# Designing a minibinder against a DUF2383 domain

The binder covers a helical surface of a bacterial DUF2383 domain-containing protein, where leucine, isoleucine, phenylalanine and methionine form a nonpolar patch bordered by lysines and an arginine.

Target sequence: MTEEIYEKLSSLIQLDIDAVNAYEEAIAKCDDTLVREHLETFKDDHQRHIDELSAYIADYDMEPPEQTPDLKGVLIEGFTSLRSSTGTEGALKAMKTNEKMTNKKYSDAMEWDLDLDAKDIVMRGYEDEKTHLAYIEEQLSVRVK

Starting binder, 64 residues: SELKKLLEFMQRGHAPYKKGLDQLAKIEDDPEELGFFEEMYELLAEDIEEIAEMVAEEEAAAAQ

This is the structural model for those sequences.
């Protein structure tokens, strides 16, 4: 694994770490039980992405990033916490913005020079990110005035 | 009022967000990535403006 690919995969892992923390903030403020259950499932998907990518890196005897906050994570968490303060609609709006960012990053990752094993992990992760955004957008559309 | 407490809470969180965004801008070279965080800042400002209008309406109603 080249240093460039290692850094790219590590940045993707950090993106998923930040997403888990954002979902925790949104879930805490979400009062609609069905929506909250979906958000919990989406959080678990991001955790699975962390685990799969970290295991892939570890198979090359390299150190995956620790699950700790970074500056982007602090900004994402702050945004999510503040916007979720209005309840379920705020939580959905916050996670819409967050999942648009994850969708863009995973879309970019599909173009990286990855081997078949890493490509499969990223491809399945991208499908999850698209599903998350679609659900969130659908929920916001049915809550429109 | 609960709405005024919410407004104050959001205002207290929004101001330091700008400082964090300025720090990120010094180290993040990708303008599209930075743009997501700039959008977050603007969306919070829009939320604050909406809530401030609701507080003003609530206070005007209470004065009648």
């Amino acid at each position: 694994m080249t240093e460039e690919i290692y850094e790219k995969l590590s940045s993707l892992i950090q993106l998923d770490i930040d997403a888990v923390n954002a979902y925790e903030e949104a879930i805490a403020k979400c009062d609609d039980t069905l929506v909250r259950e979906h958000l919990e499932t989406f959080k678990d998907d991001h955790q699975r992405h962390i685990d799969e990518l970290s295991a892939y890196i570890a198979d090359y005897d390299m150190e995956p990033p620790e699950q700790t906050p970074d500056l982007k994570g602090v900004l994402i968490e702050g945004f999510t916490s503040l916007r979720s303060s209005t309840g379920t609609e705020g939580a959905l709006k916050a996670m819409k913005t967050n999942e648009k960012m994850t969708n863009k990053k995973y879309s970019d990752a599909m173009e990286w020079d990855l081997d078949l094993d890493a490509k499969d992990i990223v491809m399945r992760g991208y499908e999850d990110e698209k599903t998350h955004l679609a659900y969130i957008e659908e929920q916001l559309s049915v809550r429109v005035k | 009022s609960e709405l005024k407490k919410l407004l104050e809470f959001m205002q207290r969180g929004h101001a330091p967000y700008k400082k964090g965004l300025d720090q990120l801008a010094k180290i993040e070279d990708d303008p599209e990535e930075l743009g997501f965080f700039e959008e977050m800042y603007e969306l919070l400002a829009e939320d604050i403006e909406e809530i401030a209008e609701m507080v003003a309406e609530e206070e005007a109603a209470a004065a009648q």

The binder lays two helices across target Leu71, Leu75, Ile76, Phe79, Leu82 and Met101, while its acidic side chains meet target Lys72, Arg83, Lys100, Lys104 and Lys105. Residues numbered up to 64 below are the binder's, and higher numbers are the target's. Each round edits the best design so far, called the template, and is compared with it. All structures and binding effects are computed estimates, and only experiments could confirm them.

## Round 1: p.Phe9His/p.Phe37Tyr

This pair is predicted to strengthen binding and becomes the template. His9, in helix 1, keeps phenylalanine's contact with target Leu82 and adds a hydrogen bond to Ser85. Tyr37, in helix 2, still lies against target Lys72, Leu75 and Ile76 but loses Met101. Histidine may suit a spot where nonpolar and polar surface meet, though this round cannot separate the edits.

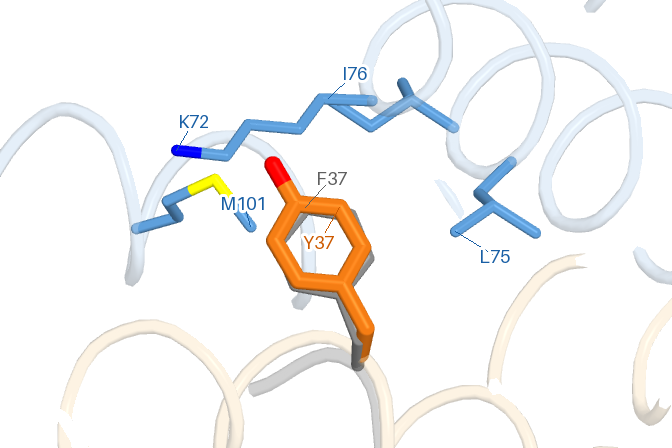
p.Phe37Tyr near target Lys72, Leu75, Ile76 and Met101, with the old side chain gray, the new one orange and target residues blue. Here and below, any dashes link polar atoms that lie close in one sampled model; the text follows the consensus of the predictions, so the two can differ.

## Round 2: p.Ile27Gln/p.Leu43Ile

Predicted binding is about the same, so the template stays. Position 27 only grazes target Leu71 with either side chain. Ile43, in helix 2, retains target Phe79 and Arg83 but loses Thr97, suggesting that leucine's exact shape is not essential here.

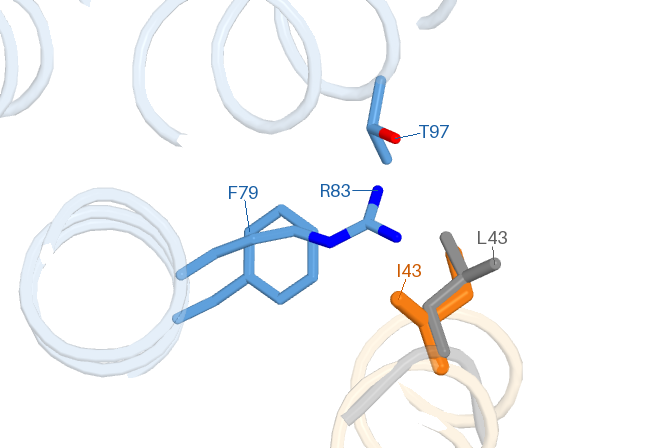
p.Leu43Ile beside target Phe79, Arg83 and Thr97.

## Round 3: p.Tyr17Phe

Removing this hydroxyl is predicted to strengthen binding, and the edit is carried forward. Both rings rest on target Leu75 and Phe79 from helix 1. Burying a hydroxyl without a partner costs it its hydrogen bonds to water, so phenylalanine probably fits these nonpolar neighbors better.

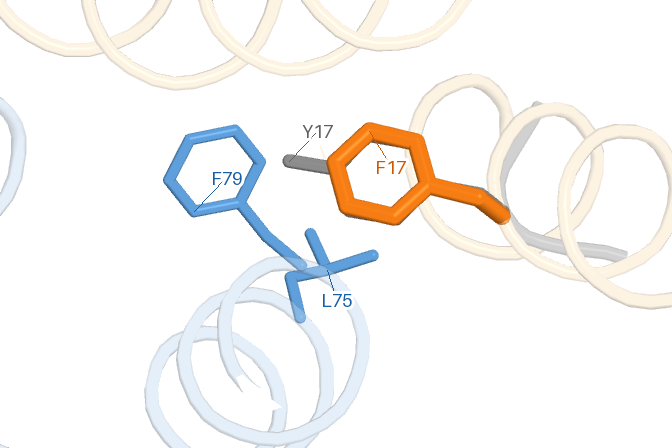
p.Tyr17Phe beside target Leu75 and Phe79.

## Round 4: p.Leu43Glu

The edit leaves predicted binding essentially unchanged and is not kept. Glu43 holds leucine's contacts with target Phe79 and Arg83, adding a salt bridge to Arg83 and a hydrogen bond to Thr97. These new bonds may only repay the cost of drawing a charge out of water.

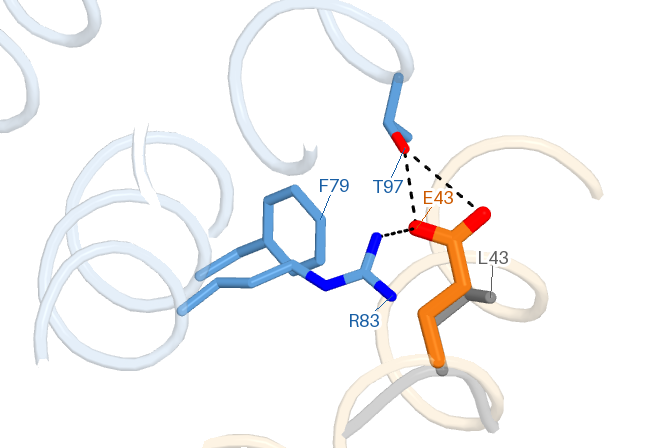
p.Leu43Glu beside target Phe79, Arg83 and Thr97.

## Round 5: p.Gln23Lys

No real change in binding is predicted, and the template stands. Glutamine and lysine both merely brush target Leu71 from helix 1, so the added charge probably remains in water.

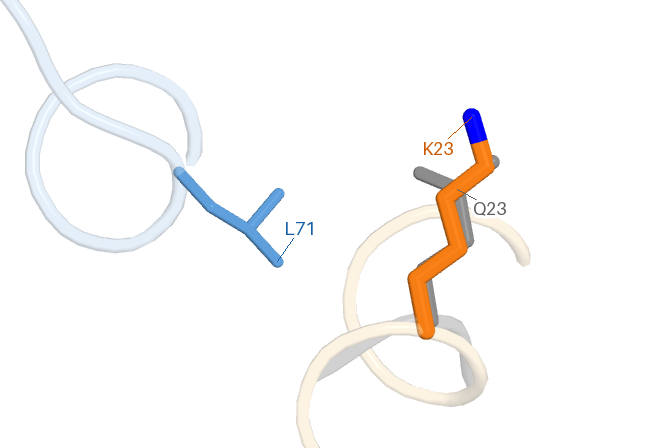
p.Gln23Lys near target Leu71.

## Round 6: p.His14Arg/p.Ala45Gly/p.Glu50Thr

Together these make little difference to predicted binding and are dropped. Arg14, like histidine, hardly reaches target Leu82, while positions 45 and 50 in helix 2 have no lasting target contact before or after. Glycine generally destabilizes helices, but no net cost shows here.

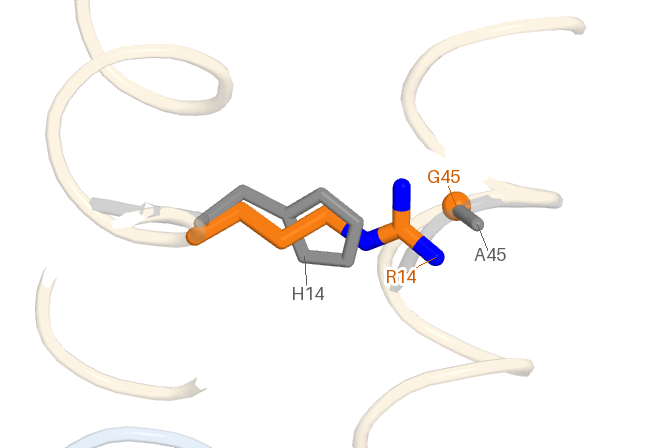
p.His14Arg and p.Ala45Gly, with no target residue close enough to draw.

## Round 7: p.Gly20Ala/p.Leu44Val

The pair is predicted to weaken binding and is set aside. Ala20, in helix 1, presses on target Leu75, which glycine only skimmed. In helix 2, the shorter Val44 keeps target Phe79 but loses Leu82, as do binder His9 and Met10. Looser packing around Leu82 is a plausible cause, although the added methyl at 20 could also interfere.

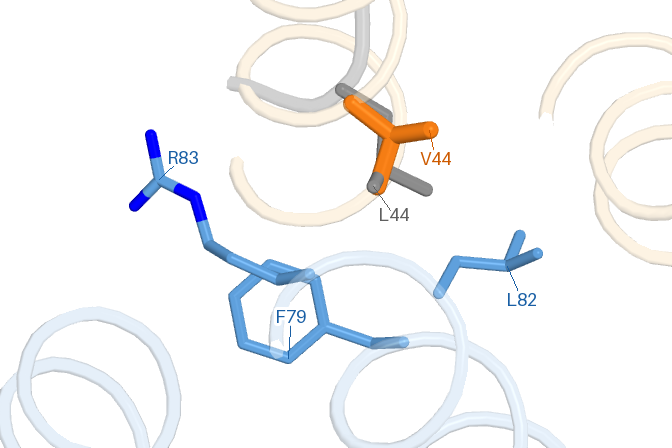
p.Leu44Val beside target Phe79, Leu82 and Arg83.

## Round 8: p.Glu33Lys/p.Leu43Met/p.Leu44Thr

These helix 2 edits are predicted to weaken binding severely and are discarded. The complex cannot be modelled reliably, so only the old contacts can guide us. Glu33 forms salt bridges with target Lys72 and Lys105, which a lysine would likely repel. Both leucines touch target Phe79, and threonine at 44 offers a smaller, more polar replacement. No single edit can be blamed.

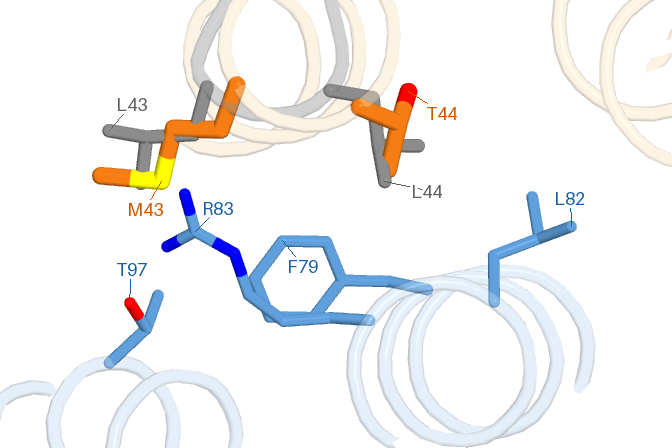
p.Leu43Met and p.Leu44Thr with target Phe79, Leu82, Arg83 and Thr97.

## Round 9: p.Met54Glu

Predicted binding holds level, and the template is retained. Neither side chain at this helix 2 position stays in contact with the target, which probably explains why the charge matters so little.

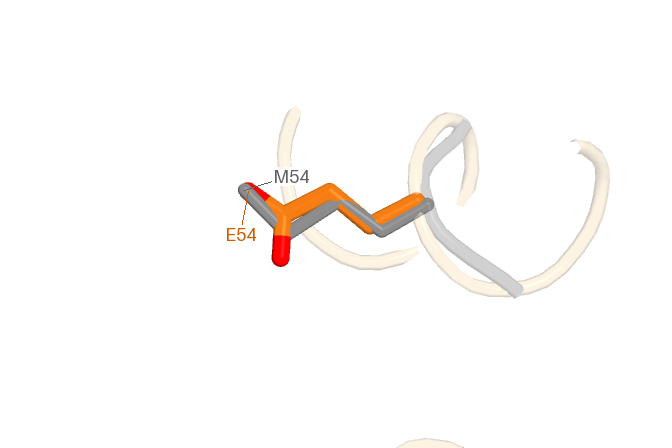
p.Met54Glu, with no target residue within drawing range.

## Round 10: p.Phe36Leu/p.Leu43Tyr

This combination is predicted to weaken binding and is not adopted. Leu36, in helix 2, keeps target Met101 but loses the ring's contact with Lys104. Tyr43 touches target Phe79 and Arg83 as leucine does, while binder His9 loses its hydrogen bond to Ser85. The bulkier tyrosine may shift the binder, but its effect is not isolated.

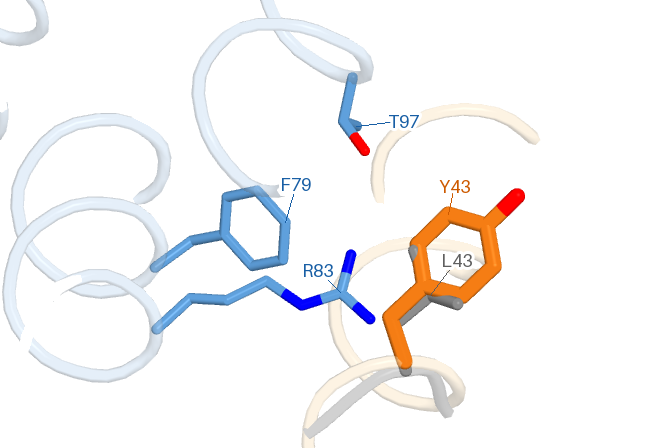
p.Leu43Tyr beside target Phe79, Arg83 and Thr97.

## Round 11: p.Met10Leu

The swap is predicted to leave binding much as it is, so the template stays. Methionine and leucine, both nonpolar and similar in size, each lean on target Leu82 from helix 1.

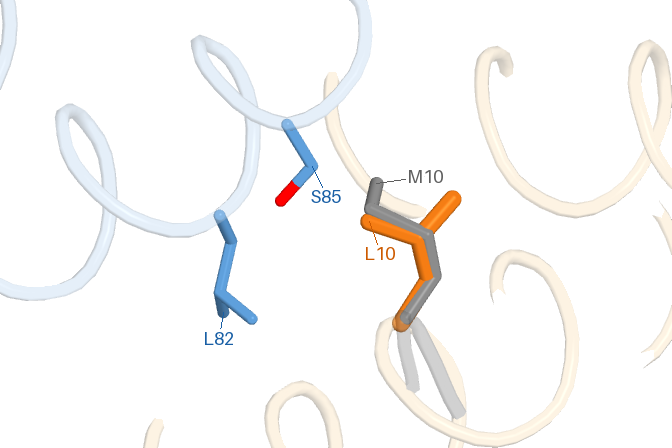
p.Met10Leu near target Leu82 and Ser85.

## Round 12: p.His9Leu/p.Met10Leu/p.Gly13Trp

The three edits are predicted to weaken binding sharply and are dropped. All three new side chains contact target Leu82, which Gly13 scarcely reached, but Leu9 cannot hydrogen-bond to Ser85. Since Leu10 alone is neutral, suspicion falls on the loss of histidine or on tryptophan crowding the space beside Leu82.

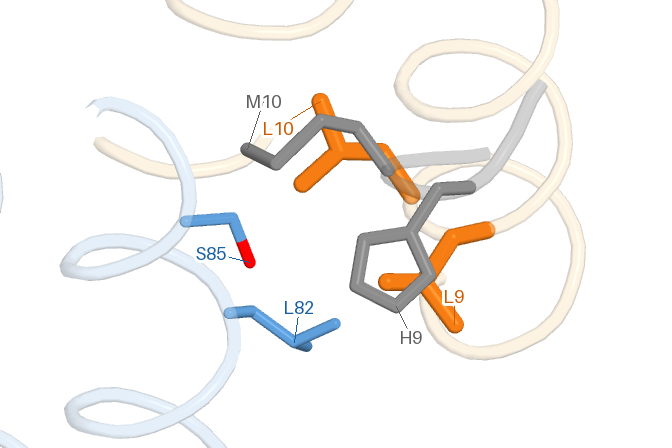
p.His9Leu and p.Met10Leu near target Leu82 and Ser85.

## Round 13: p.Phe36Val/p.Met54Glu

Little change in binding is predicted, and neither edit is kept. Val36 loses target Lys104 and only just reaches Met101, while Glu54 again has no steady partner. The ring at 36 thus seems dispensable, which points toward Tyr43 as the likelier problem in round 10.

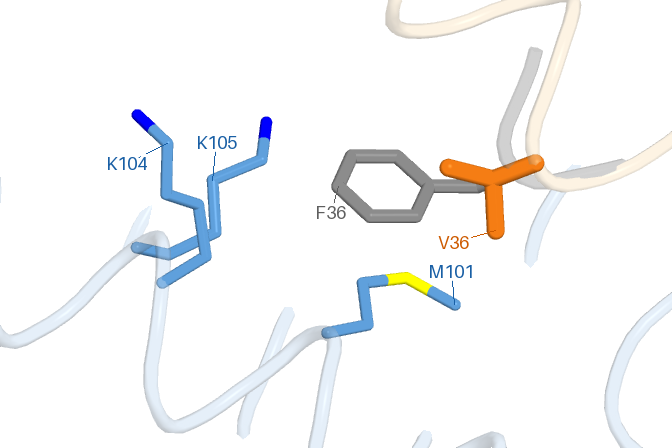
p.Phe36Val near target Met101, Lys104 and Lys105.

## Round 14: p.Leu44Tyr

On its own, this edit is predicted to weaken binding greatly, so Leu44 stays. Leucine spans target Phe79 and Leu82. Tyrosine keeps only Leu82, and binder Met10 loses its contact with that residue. With rounds 7 and 8, this suggests a snug nonpolar site that matches leucine's size and shape.

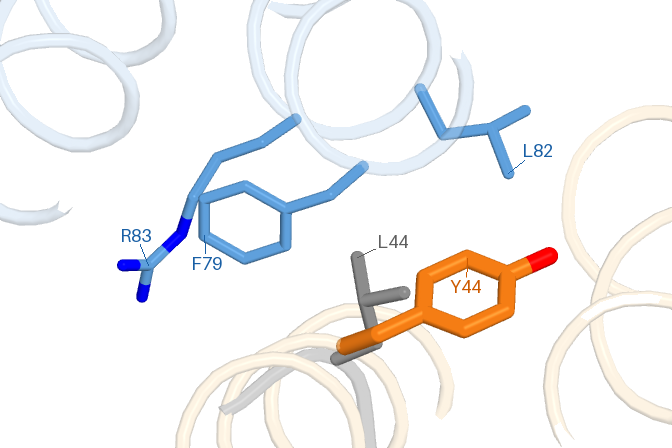
p.Leu44Tyr beside target Phe79, Leu82 and Arg83.

## Round 15: p.Met10Leu/p.Pro16Lys/p.Glu53Ala

This set is predicted to strengthen binding and becomes the template. Leu10 keeps the contact with target Leu82, and positions 16 and 53 make no steady target contact in either form. Binder Phe36 gains target Lys105, while His9 loses its hydrogen bond to Ser85. The contacts do not explain the gain. As Leu10 alone is neutral, one possibility is steadier helices: proline interrupts the backbone hydrogen bonds of helix 1, and alanine favors helical structure.

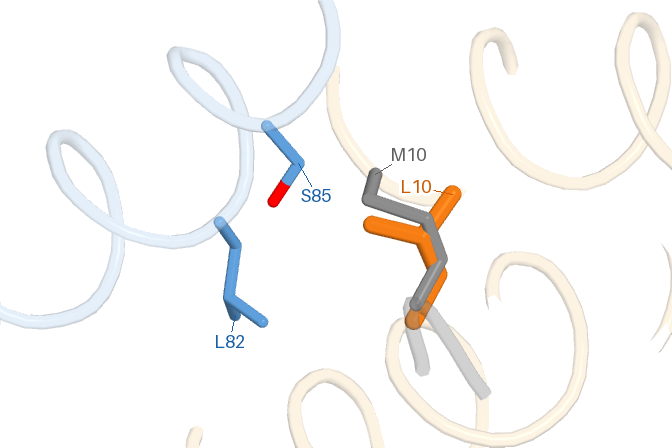
p.Met10Leu next to target Leu82 and Ser85.

## Round 16: p.Gly13Met/p.Leu24Tyr/p.Leu43Met

The trio is predicted to weaken binding substantially and is discarded. Met13 moves onto target Leu82, which binder His9 no longer touches. Tyr24, in helix 1, keeps target Leu71, Lys72 and Leu75, but binder Glu28 loses its salt bridge to Lys72. Met43 preserves leucine's contacts. Added bulk at 13 or 24 may displace neighbors, and the former would echo round 12.

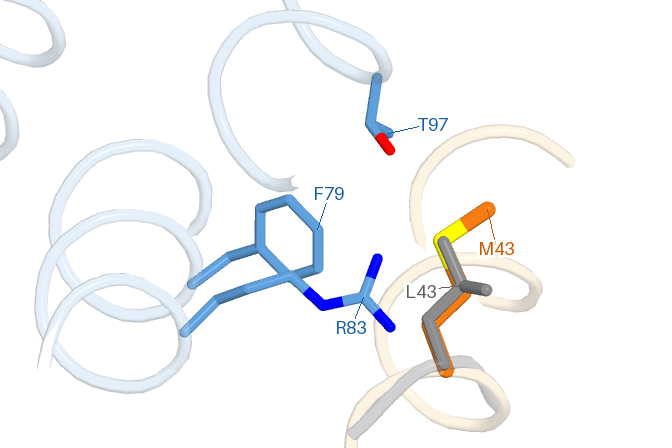
p.Leu43Met beside target Phe79, Arg83 and Thr97.

## Round 17: p.Gln23Glu/p.Leu43Glu/p.Ala61Glu

Predicted binding barely moves, leaving the template in place. Glu43 again adds a salt bridge to target Arg83 and a hydrogen bond to Thr97. Glu23 only skims target Leu71, and position 61 has no stable contact either way. Extra negative charge brings no evident benefit, even against this lysine-rich surface.

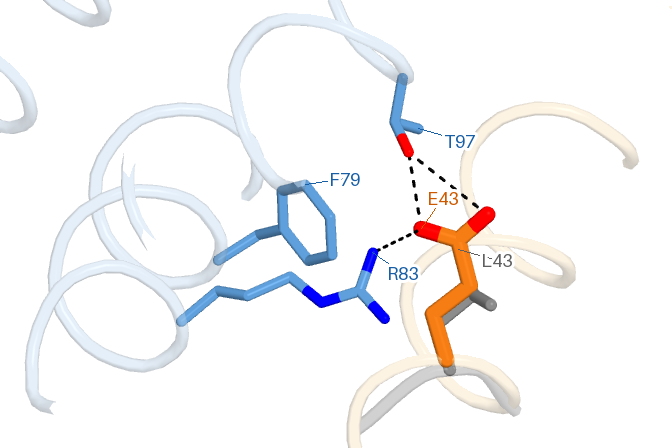
p.Leu43Glu among target Phe79, Arg83 and Thr97.

## Round 18: p.Phe36Tyr/p.Leu44Tyr/p.Asp47Gln

These edits are predicted to weaken binding markedly and are not kept. Tyr36 loses target Lys104, and the uncharged Gln47 touches Arg83 without aspartate's salt bridge. This time Tyr44 contacts both target Phe79 and Leu82 and hydrogen-bonds to the backbone of Gly78 and Phe79. Given round 14, its bulk is still a likely liability, and the lost salt bridge may add to the cost.

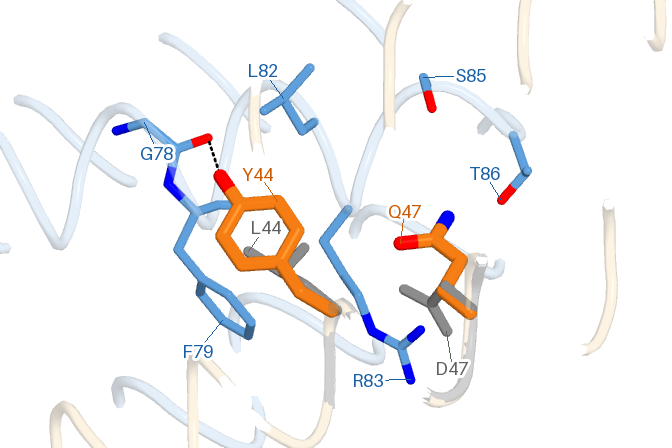
p.Leu44Tyr and p.Asp47Gln near target Gly78, Phe79, Leu82, Arg83, Ser85 and Thr86.

## Round 19: p.Tyr37Phe

This reversion has no appreciable effect on predicted binding, so Tyr37 stays. Phe37 keeps target Lys72, Leu75 and Ile76 and regains Met101. Either ring appears to serve, hinting that His9 supplied the gain in round 1, although the template has changed since then.

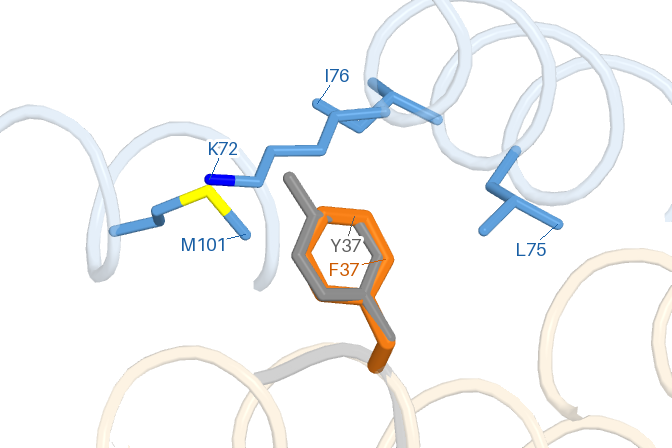
p.Tyr37Phe beside target Lys72, Leu75, Ile76 and Met101.

## What this target wants from a binder

The best design is the template from round 15, carrying p.Phe9His/p.Met10Leu/p.Pro16Lys/p.Tyr17Phe/p.Phe37Tyr/p.Glu53Ala. Its interface is modelled with confidence, and it is predicted to bind far more strongly than the start.

Final sequence: SELKKLLEHLQRGHAKFKKGLDQLAKIEDDPEELGFYEEMYELLAEDIEEIAAMVAEEEAAAAQ

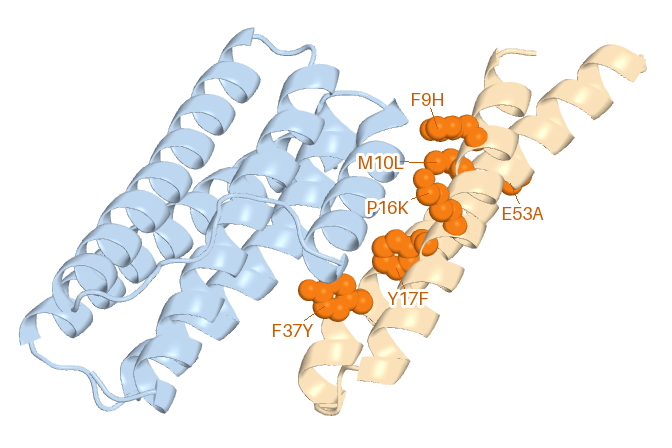
The final complex, with the target pale blue, the binder pale orange and side chains that differ from the start as orange spheres.

The predictions favor a closely fitted nonpolar center. Binder Phe17 covers target Leu75 and Phe79 and outperforms tyrosine, while Leu44 spans Phe79 and Leu82. Every design replacing that leucine fares worse, though only tyrosine is tested alone. Binder Leu24, Met40 and either phenylalanine or tyrosine at 37 complete the center, with His9 and leucine or methionine at 10 against target Leu82.

At the rim, the favored designs keep binder Glu28, Glu32, Glu33 and Asp47 paired with the target's lysines and Arg83, although none is tested individually. Position 43 accepts leucine, isoleucine or glutamate, and position 36 tolerates valine. Replacing Pro16 and Glu53 with helix-friendly residues may help without touching the target.

The predictions argue against changing Leu44 and, less directly because the edits come in groups, against enlarging Gly13, Gly20 or Leu24, placing tyrosine at 43, reversing the charge at 33 or removing it at 47. Fit appears to matter more here than added contacts.